# Side-chain substitutions in a minibinder against acylphosphatase

The target was acylphosphatase from an uncultured Roseobacter sp.

Target sequence: MTCGAILTLTGQLSAESALPWIHHRGQLLNLAGWVRREDDQTIRMALAGPEPLIEAMEIACSLGPGDVLVDTITRARHTFDEKPDTFVML

Starting binder sequence: SLEREYREKLERFIREEELPVRSYSLRAEPIRGGVRVDFELLFLNDVRARARSDVEDGKVESAEIVVEGPEEGRLEAVVKAAEAMAYLAQ

Predicted structure:
């Protein structure tokens, strides 16, 4: 069953590699949607896919690469206007 | 065979991702509309991940992942099992 979610990562996320790393994780999980940097402390993504794979994305982000610190992740329900089929970096 | 094809994909994923597994198993059976794939990964750190997914049209339609073993390493095991599940469905 496909779910929709918004994840907001807050922390020390200024490393230029952070956004590409997160984008790659979502691709490995075959999730659809988008990811973008809001600022040096915030990255936001919208995800479409099965709940266990969205949960895995949340976990992967919490573990993160070694050059960032993710302090919190918040999750909210999200409804896409059109079901996405790829995962894009904005 | 169907099961053999999925097993070979799992072996490829383990190799390409250099997963630290001691052993693995996989079963696959036809279901209405797709394939039910069950696999298990036993990691060198003795964490065990068991995954079941229903795959339809190259997508994971339902999924369950359960991990057990030493608490350290369980989160990473969830992520790696989810990535394997997504890989097998493609």

Every structure and every effect on binding described here was predicted by computer, and none was measured.

## L to V at position 75 and Q to L at position 90

Relative to the starting design, the mutant with L to V at position 75 and Q to L at position 90 was predicted to bind far worse. L75, in the binder's second helix, had rested against target I59, and Q90, at the binder's end, against target N30. Both replacements only grazed these partners. Binder V78 and V79 also lost contact with target I59 and A60, respectively, although binder G58 and A86 gained contacts with N30. Valine may have been too short and leucine a poor match for a polar amide, but their effects could not be separated.

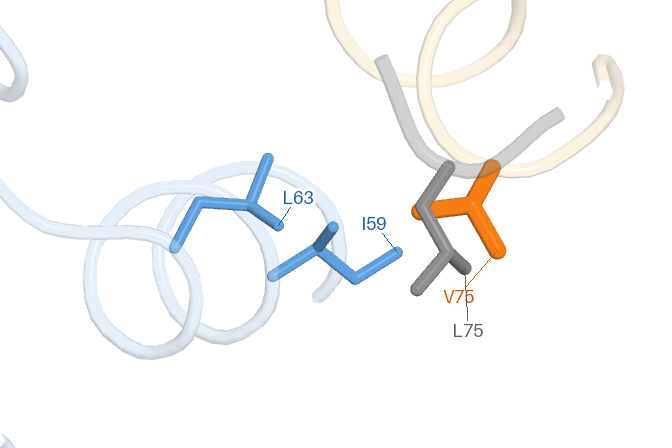
L to V at position 75 beside target I59 and L63, with the old side chain in gray, the new one in orange and target residues in blue. The close-ups each come from a single predicted structure, whose polar contacts are dashed; the description keeps to bonds found in a majority of the models.

## E to K at position 76

Substituting E to K at position 76 gave a predicted gain in affinity. In the second helix, E76 had only brushed target L63, and lysine made no lasting contact with the target. Elsewhere, binder K59 formed a salt bridge with target D85. The charge reversal may have acted indirectly, but the local contacts did not explain the gain. This mutant became the current lead.

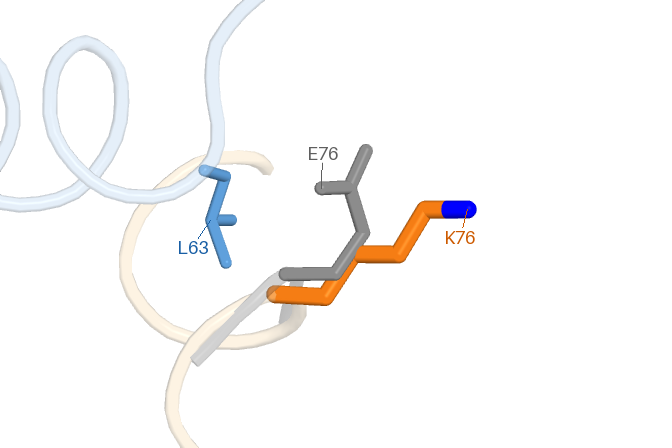
E to K at position 76, shown with target L63.

## E to M at position 61

The model suggested that E to M at position 61 left recognition of the target essentially unchanged. This residue, on the binder's fourth strand, formed a hydrogen bond with target M1 both before and after. The bond joined backbone to backbone, which probably explained why the side chain mattered little. The substitution was not kept.

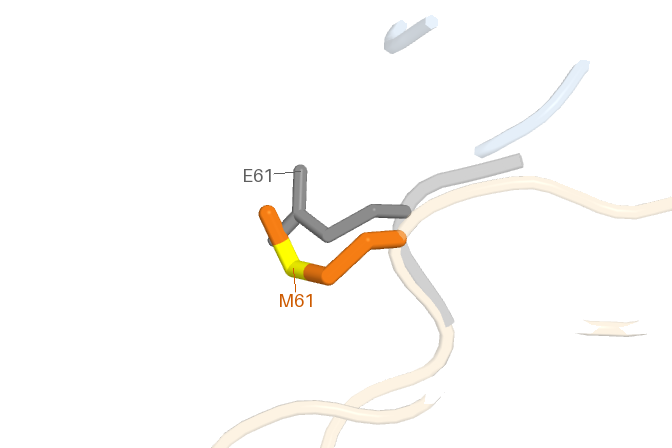
E to M at position 61, with no target residue near enough to be drawn.

## L to Y at position 75

With L to Y at position 75 in place, predicted binding stayed about level. Tyrosine lay against target I59 as leucine had, its ring apparently providing an adequate nonpolar surface. Binder A86 gained a contact with target N30, while the salt bridge between binder K59 and target D85 disappeared. The current lead was retained.

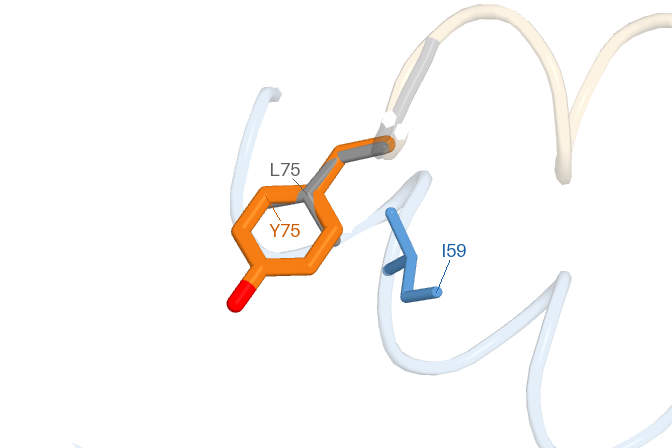
L to Y at position 75, shown with target I59.

## V to E at position 79

The complex carrying V to E at position 79 was predicted to be far weaker than that of the current lead. From the second helix, V79 had covered target I59 and A60. Glutamate kept the A60 contact and formed a salt bridge with target R25, but it lost I59, and binder K59 parted from target D85. Placing a charge against a hydrophobic patch likely cost more than the new ion pair returned. Valine stayed.

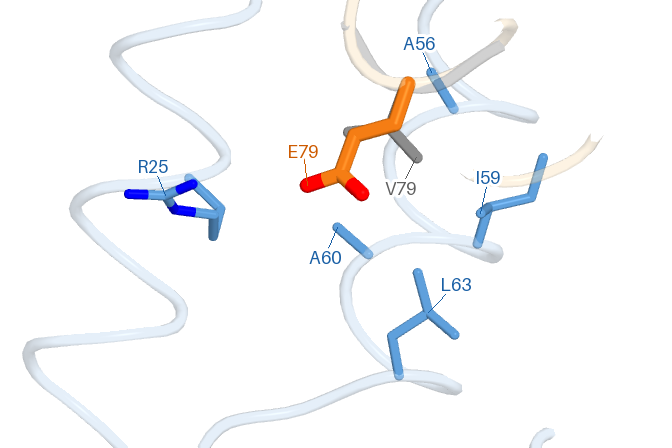
V to E at position 79 among target R25, A56, I59, A60 and L63.

## K to A at position 59

Compared with the current lead, the mutant with K to A at position 59 was predicted to bind worse. Lysine had reached from the fourth strand to pair with target D85, whereas alanine had no persistent partner. A long, positive side chain seemed useful here, so lysine was kept. The salt bridge itself may not have been the whole reason, since the tyrosine mutant at position 75 had lost it without a predicted penalty.

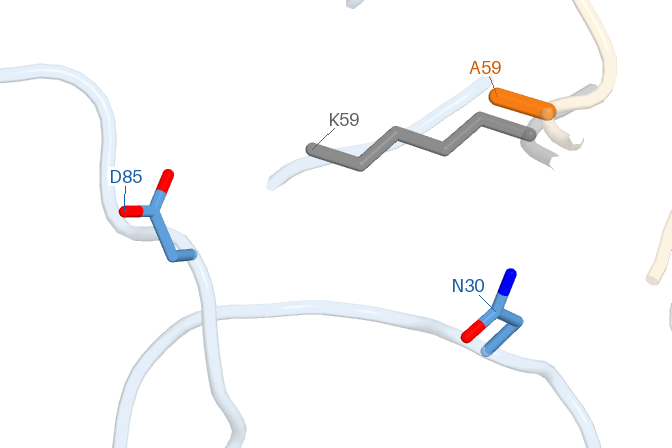
K to A at position 59, shown with target N30 and D85.

## V to F at position 60

Substituting V to F at position 60 produced no appreciable change in computed affinity. Both side chains, on the fourth strand, sat against target P50 and L53. Binder A63 and A86 picked up contacts with target P50 and N30, respectively, to no net benefit. The site apparently had room for a ring without rewarding it, and the current lead stood.

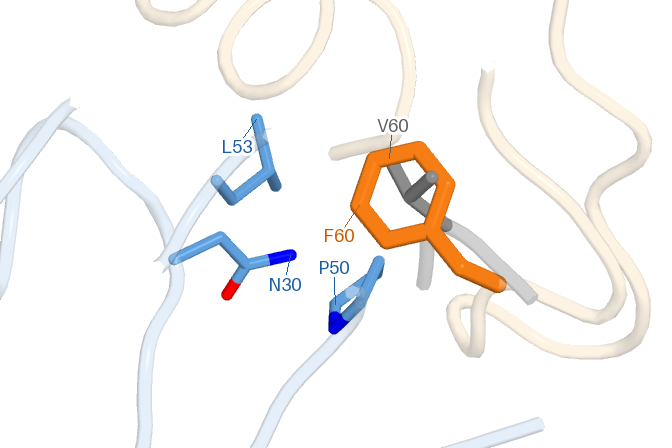
V to F at position 60 near target N30, P50 and L53.

## E to S at position 83 and A to V at position 86

According to the model, E to S at position 83 together with A to V at position 86 greatly hindered recognition. Both sites lay in the second helix. E83 had formed a salt bridge with target R25 while lying along target L28 and L29, but serine only skimmed R25 and L29. Valine extended the alanine's contact with L29 to target N30 and L53.

Elsewhere, binder V78 gained target A56, while binder K59 lost target D85 and binder V60 lost target P50. Removing the glutamate's charge and reach was a plausible cause, though crowding by valine could also have contributed. Neither substitution was kept.

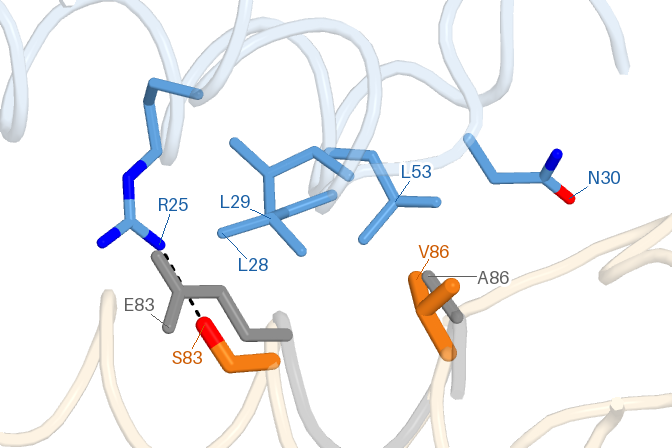
E to S at position 83 and A to V at position 86, with target R25, L28, L29, N30 and L53.

## V to F at position 78

With V to F at position 78, predicted binding rose. From the second helix, valine had reached only target I59. Phenylalanine spread across target P52, E55, A56 and I59, and the neighboring binder V79 gained a contact with A56. The broad ring probably buried a stretch of target helix that valine had left uncovered. This mutant, which also carried K76, became the current lead.

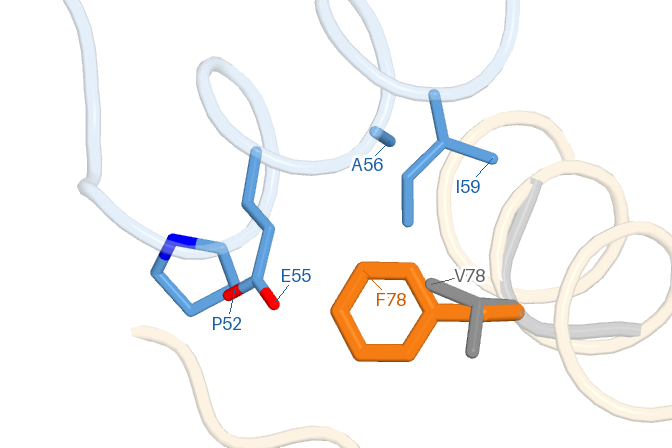
V to F at position 78 against target P52, E55, A56 and I59.

## A to M at position 63

The mutant with A to M at position 63 was expected to hold the target far less tightly than the current lead. Alanine, on the fourth strand, had sat against target P52. Methionine touched both P52 and L53, and binder E17 gained target L28. However, binder I65 and F78 lost P52, and binder V60 lost target P50. The longer side chain likely acted as a wedge, displacing its neighbors from the target. Alanine was retained.

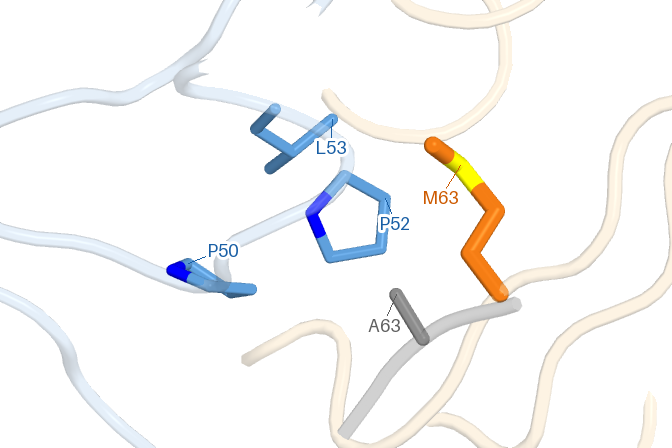
A to M at position 63 beside target P50, P52 and L53.

## A to W at position 82 and A to I at position 86

Against the current lead, the mutant with A to W at position 82 and A to I at position 86 was predicted to bind far worse. In the second helix, A82 had lightly touched target L29, L53 and A56, and A86 had rested on L29. The model could not place the mutant reliably, so its contacts were unknown. The alanines may have occupied spaces too tight for such bulk, although neither substitution could be blamed alone. Both were discarded.

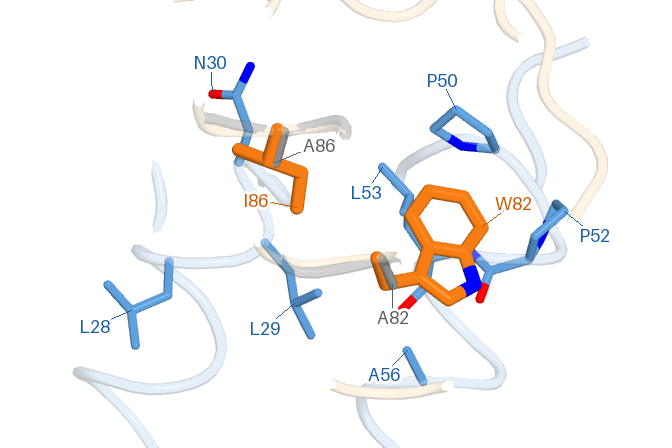
A to W at position 82 and A to I at position 86, laid onto the earlier design's pose near target L28, L29, N30, P50, P52, L53 and A56.

## M to I at position 85 and A to Q at position 86

Combining M to I at position 85 with A to Q at position 86 gave a predicted loss in affinity. Isoleucine, in the second helix, gave up the methionine's faint contact with target L53. Glutamine kept target L29 and added N30, but binder V60 lost target L53 and binder F78 lost target P52. Enlarging position 86 may have shifted the packing, though the other substitution could equally have been responsible. The current lead was unchanged.

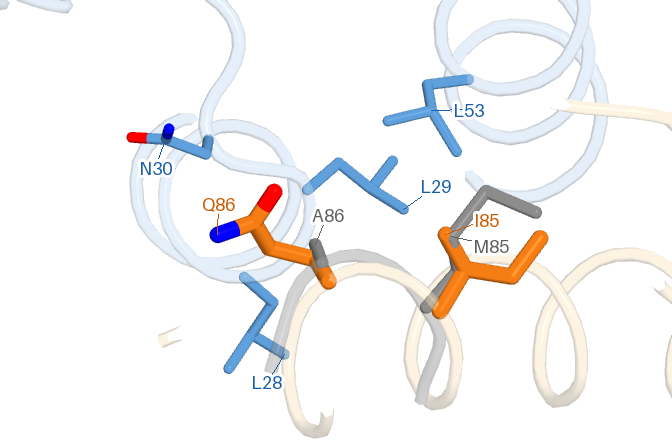
M to I at position 85 and A to Q at position 86, with target L28, L29, N30 and L53.

## A to Y at position 63 and L to F at position 75

The model indicated that A to Y at position 63 with L to F at position 75 severely impaired recognition. The original residues had contacted target P52 and I59, respectively, but the mutant had no trustworthy docked arrangement. Position 63 was the likelier cause, because methionine there had been poorly tolerated, whereas position 75 had accepted tyrosine. This remained an inference, and the pair was dropped.

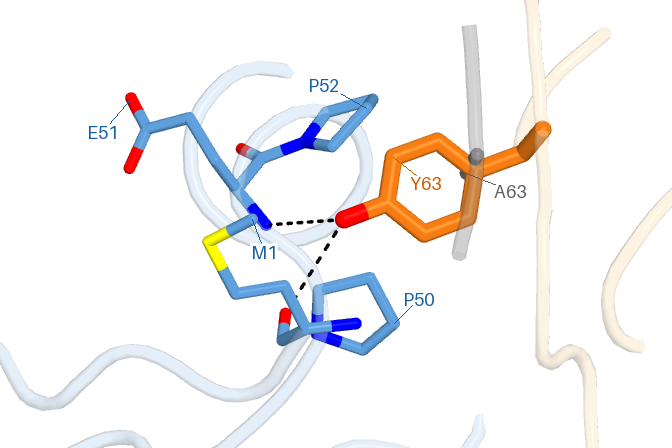
A to Y at position 63 near target M1, P50, E51 and P52.

## F to L at position 78

With F to L at position 78, predicted binding fell. Leucine kept target A56 and I59 but did not reach P52 or E55, and binder V79 lost its contact with A56. Like valine before it, leucine covered less of the target helix, suggesting that the ring's breadth mattered beyond simple hydrophobicity. Phenylalanine stayed.

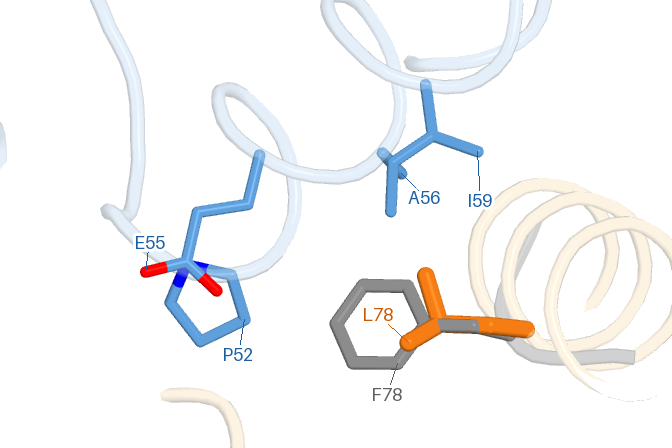
F to L at position 78, shown with target P52, E55, A56 and I59.

## L to R at position 75

The complex with L to R at position 75 was modelled as about as tight as that of the current lead. Arginine preserved the contact with target I59 and added a hydrogen bond to target S62. Its aliphatic stem probably stood in for leucine, while the new bond may only have replaced one to water. The substitution was not adopted.

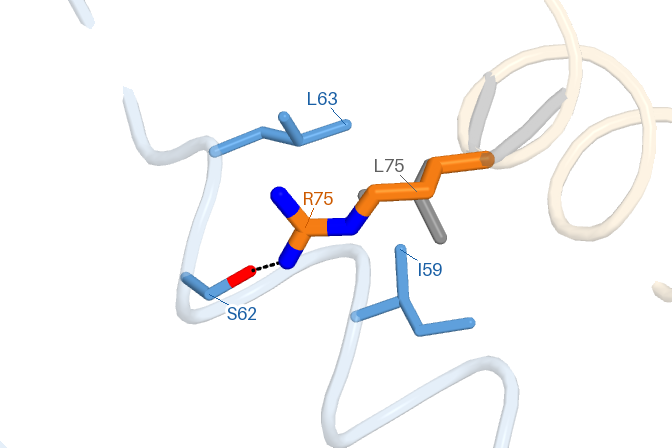
L to R at position 75 beside target I59, S62 and L63.

## S to P at position 62 and A to G at position 86

Relative to the current lead, the mutant with S to P at position 62 and A to G at position 86 was predicted to bind better. Binder S62, on the fourth strand, had scarcely reached target M1. Proline instead nestled against target P50, P52 and L53, which binder V60 and A63 ceased to contact. Glycine made only light contact with target L28, L29 and N30. In the binder's first helix, F13 and E17 now met target L28, and E17 formed a salt bridge with target R25.

Proline's nonpolar ring may have suited the patch, while glycine may have let the binder settle differently, but their contributions were not separated. Both were carried forward.

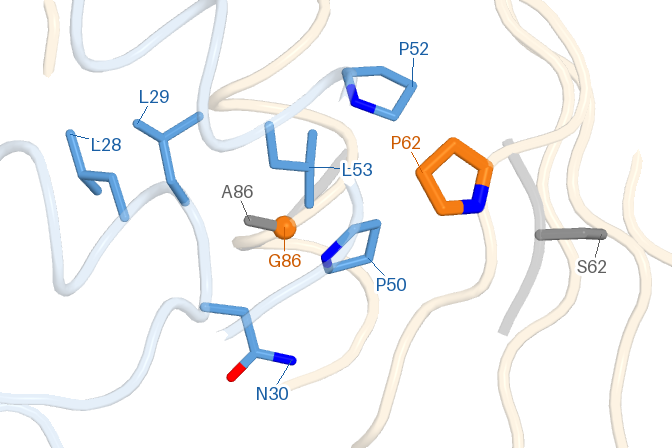
S to P at position 62 and A to G at position 86, with the old binder laid onto the new pose beside target L28, L29, N30, P50, P52 and L53.

## The final design

That mutant was the best overall and was predicted to bind far better than the starting design, with a confidently modelled interface. It carried S to P at position 62, E to K at position 76, V to F at position 78 and A to G at position 86.

Final binder sequence: SLEREYREKLERFIREEELPVRSYSLRAEPIRGGVRVDFELLFLNDVRARARSDVEDGKVEPAEIVVEGPEEGRLKAFVKAAEAMGYLAQ

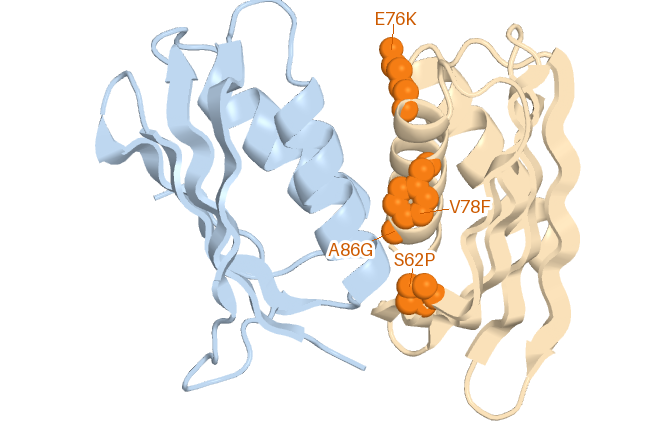
The whole final complex, with the target in pale blue, the binder in pale orange and side chains that differ from the start as orange spheres.

## What this target wanted from a binder

The predictions favored nonpolar coverage of the target helix bearing E55, A56, I59 and A60. Binder position 78 did best with a broad aromatic ring, and position 79 preferred valine to glutamate. Position 75 accepted leucine, tyrosine or arginine against target I59. Proline at binder position 62 covered target P50, P52 and L53, though it was favored only as tested, alongside glycine at 86.

Around target R25 and L28, the final model placed the binder's acidic E17 and E83 by the arginine and its aromatic F13 and Y87 by the leucine, with binder G58 and Q90 meeting target N30. Lysine was preferred to glutamate at binder position 76 and to alanine at 59, although K59 no longer paired with target D85 in the final model.

The predictions argued against bulk at binder position 63 and, less certainly, against enlarging 82 or 86 or shortening 75 or 83, all of which occurred only in paired substitutions. A new contact was not enough in itself: several mutants gained one while losing existing packing, and their predicted binding fell.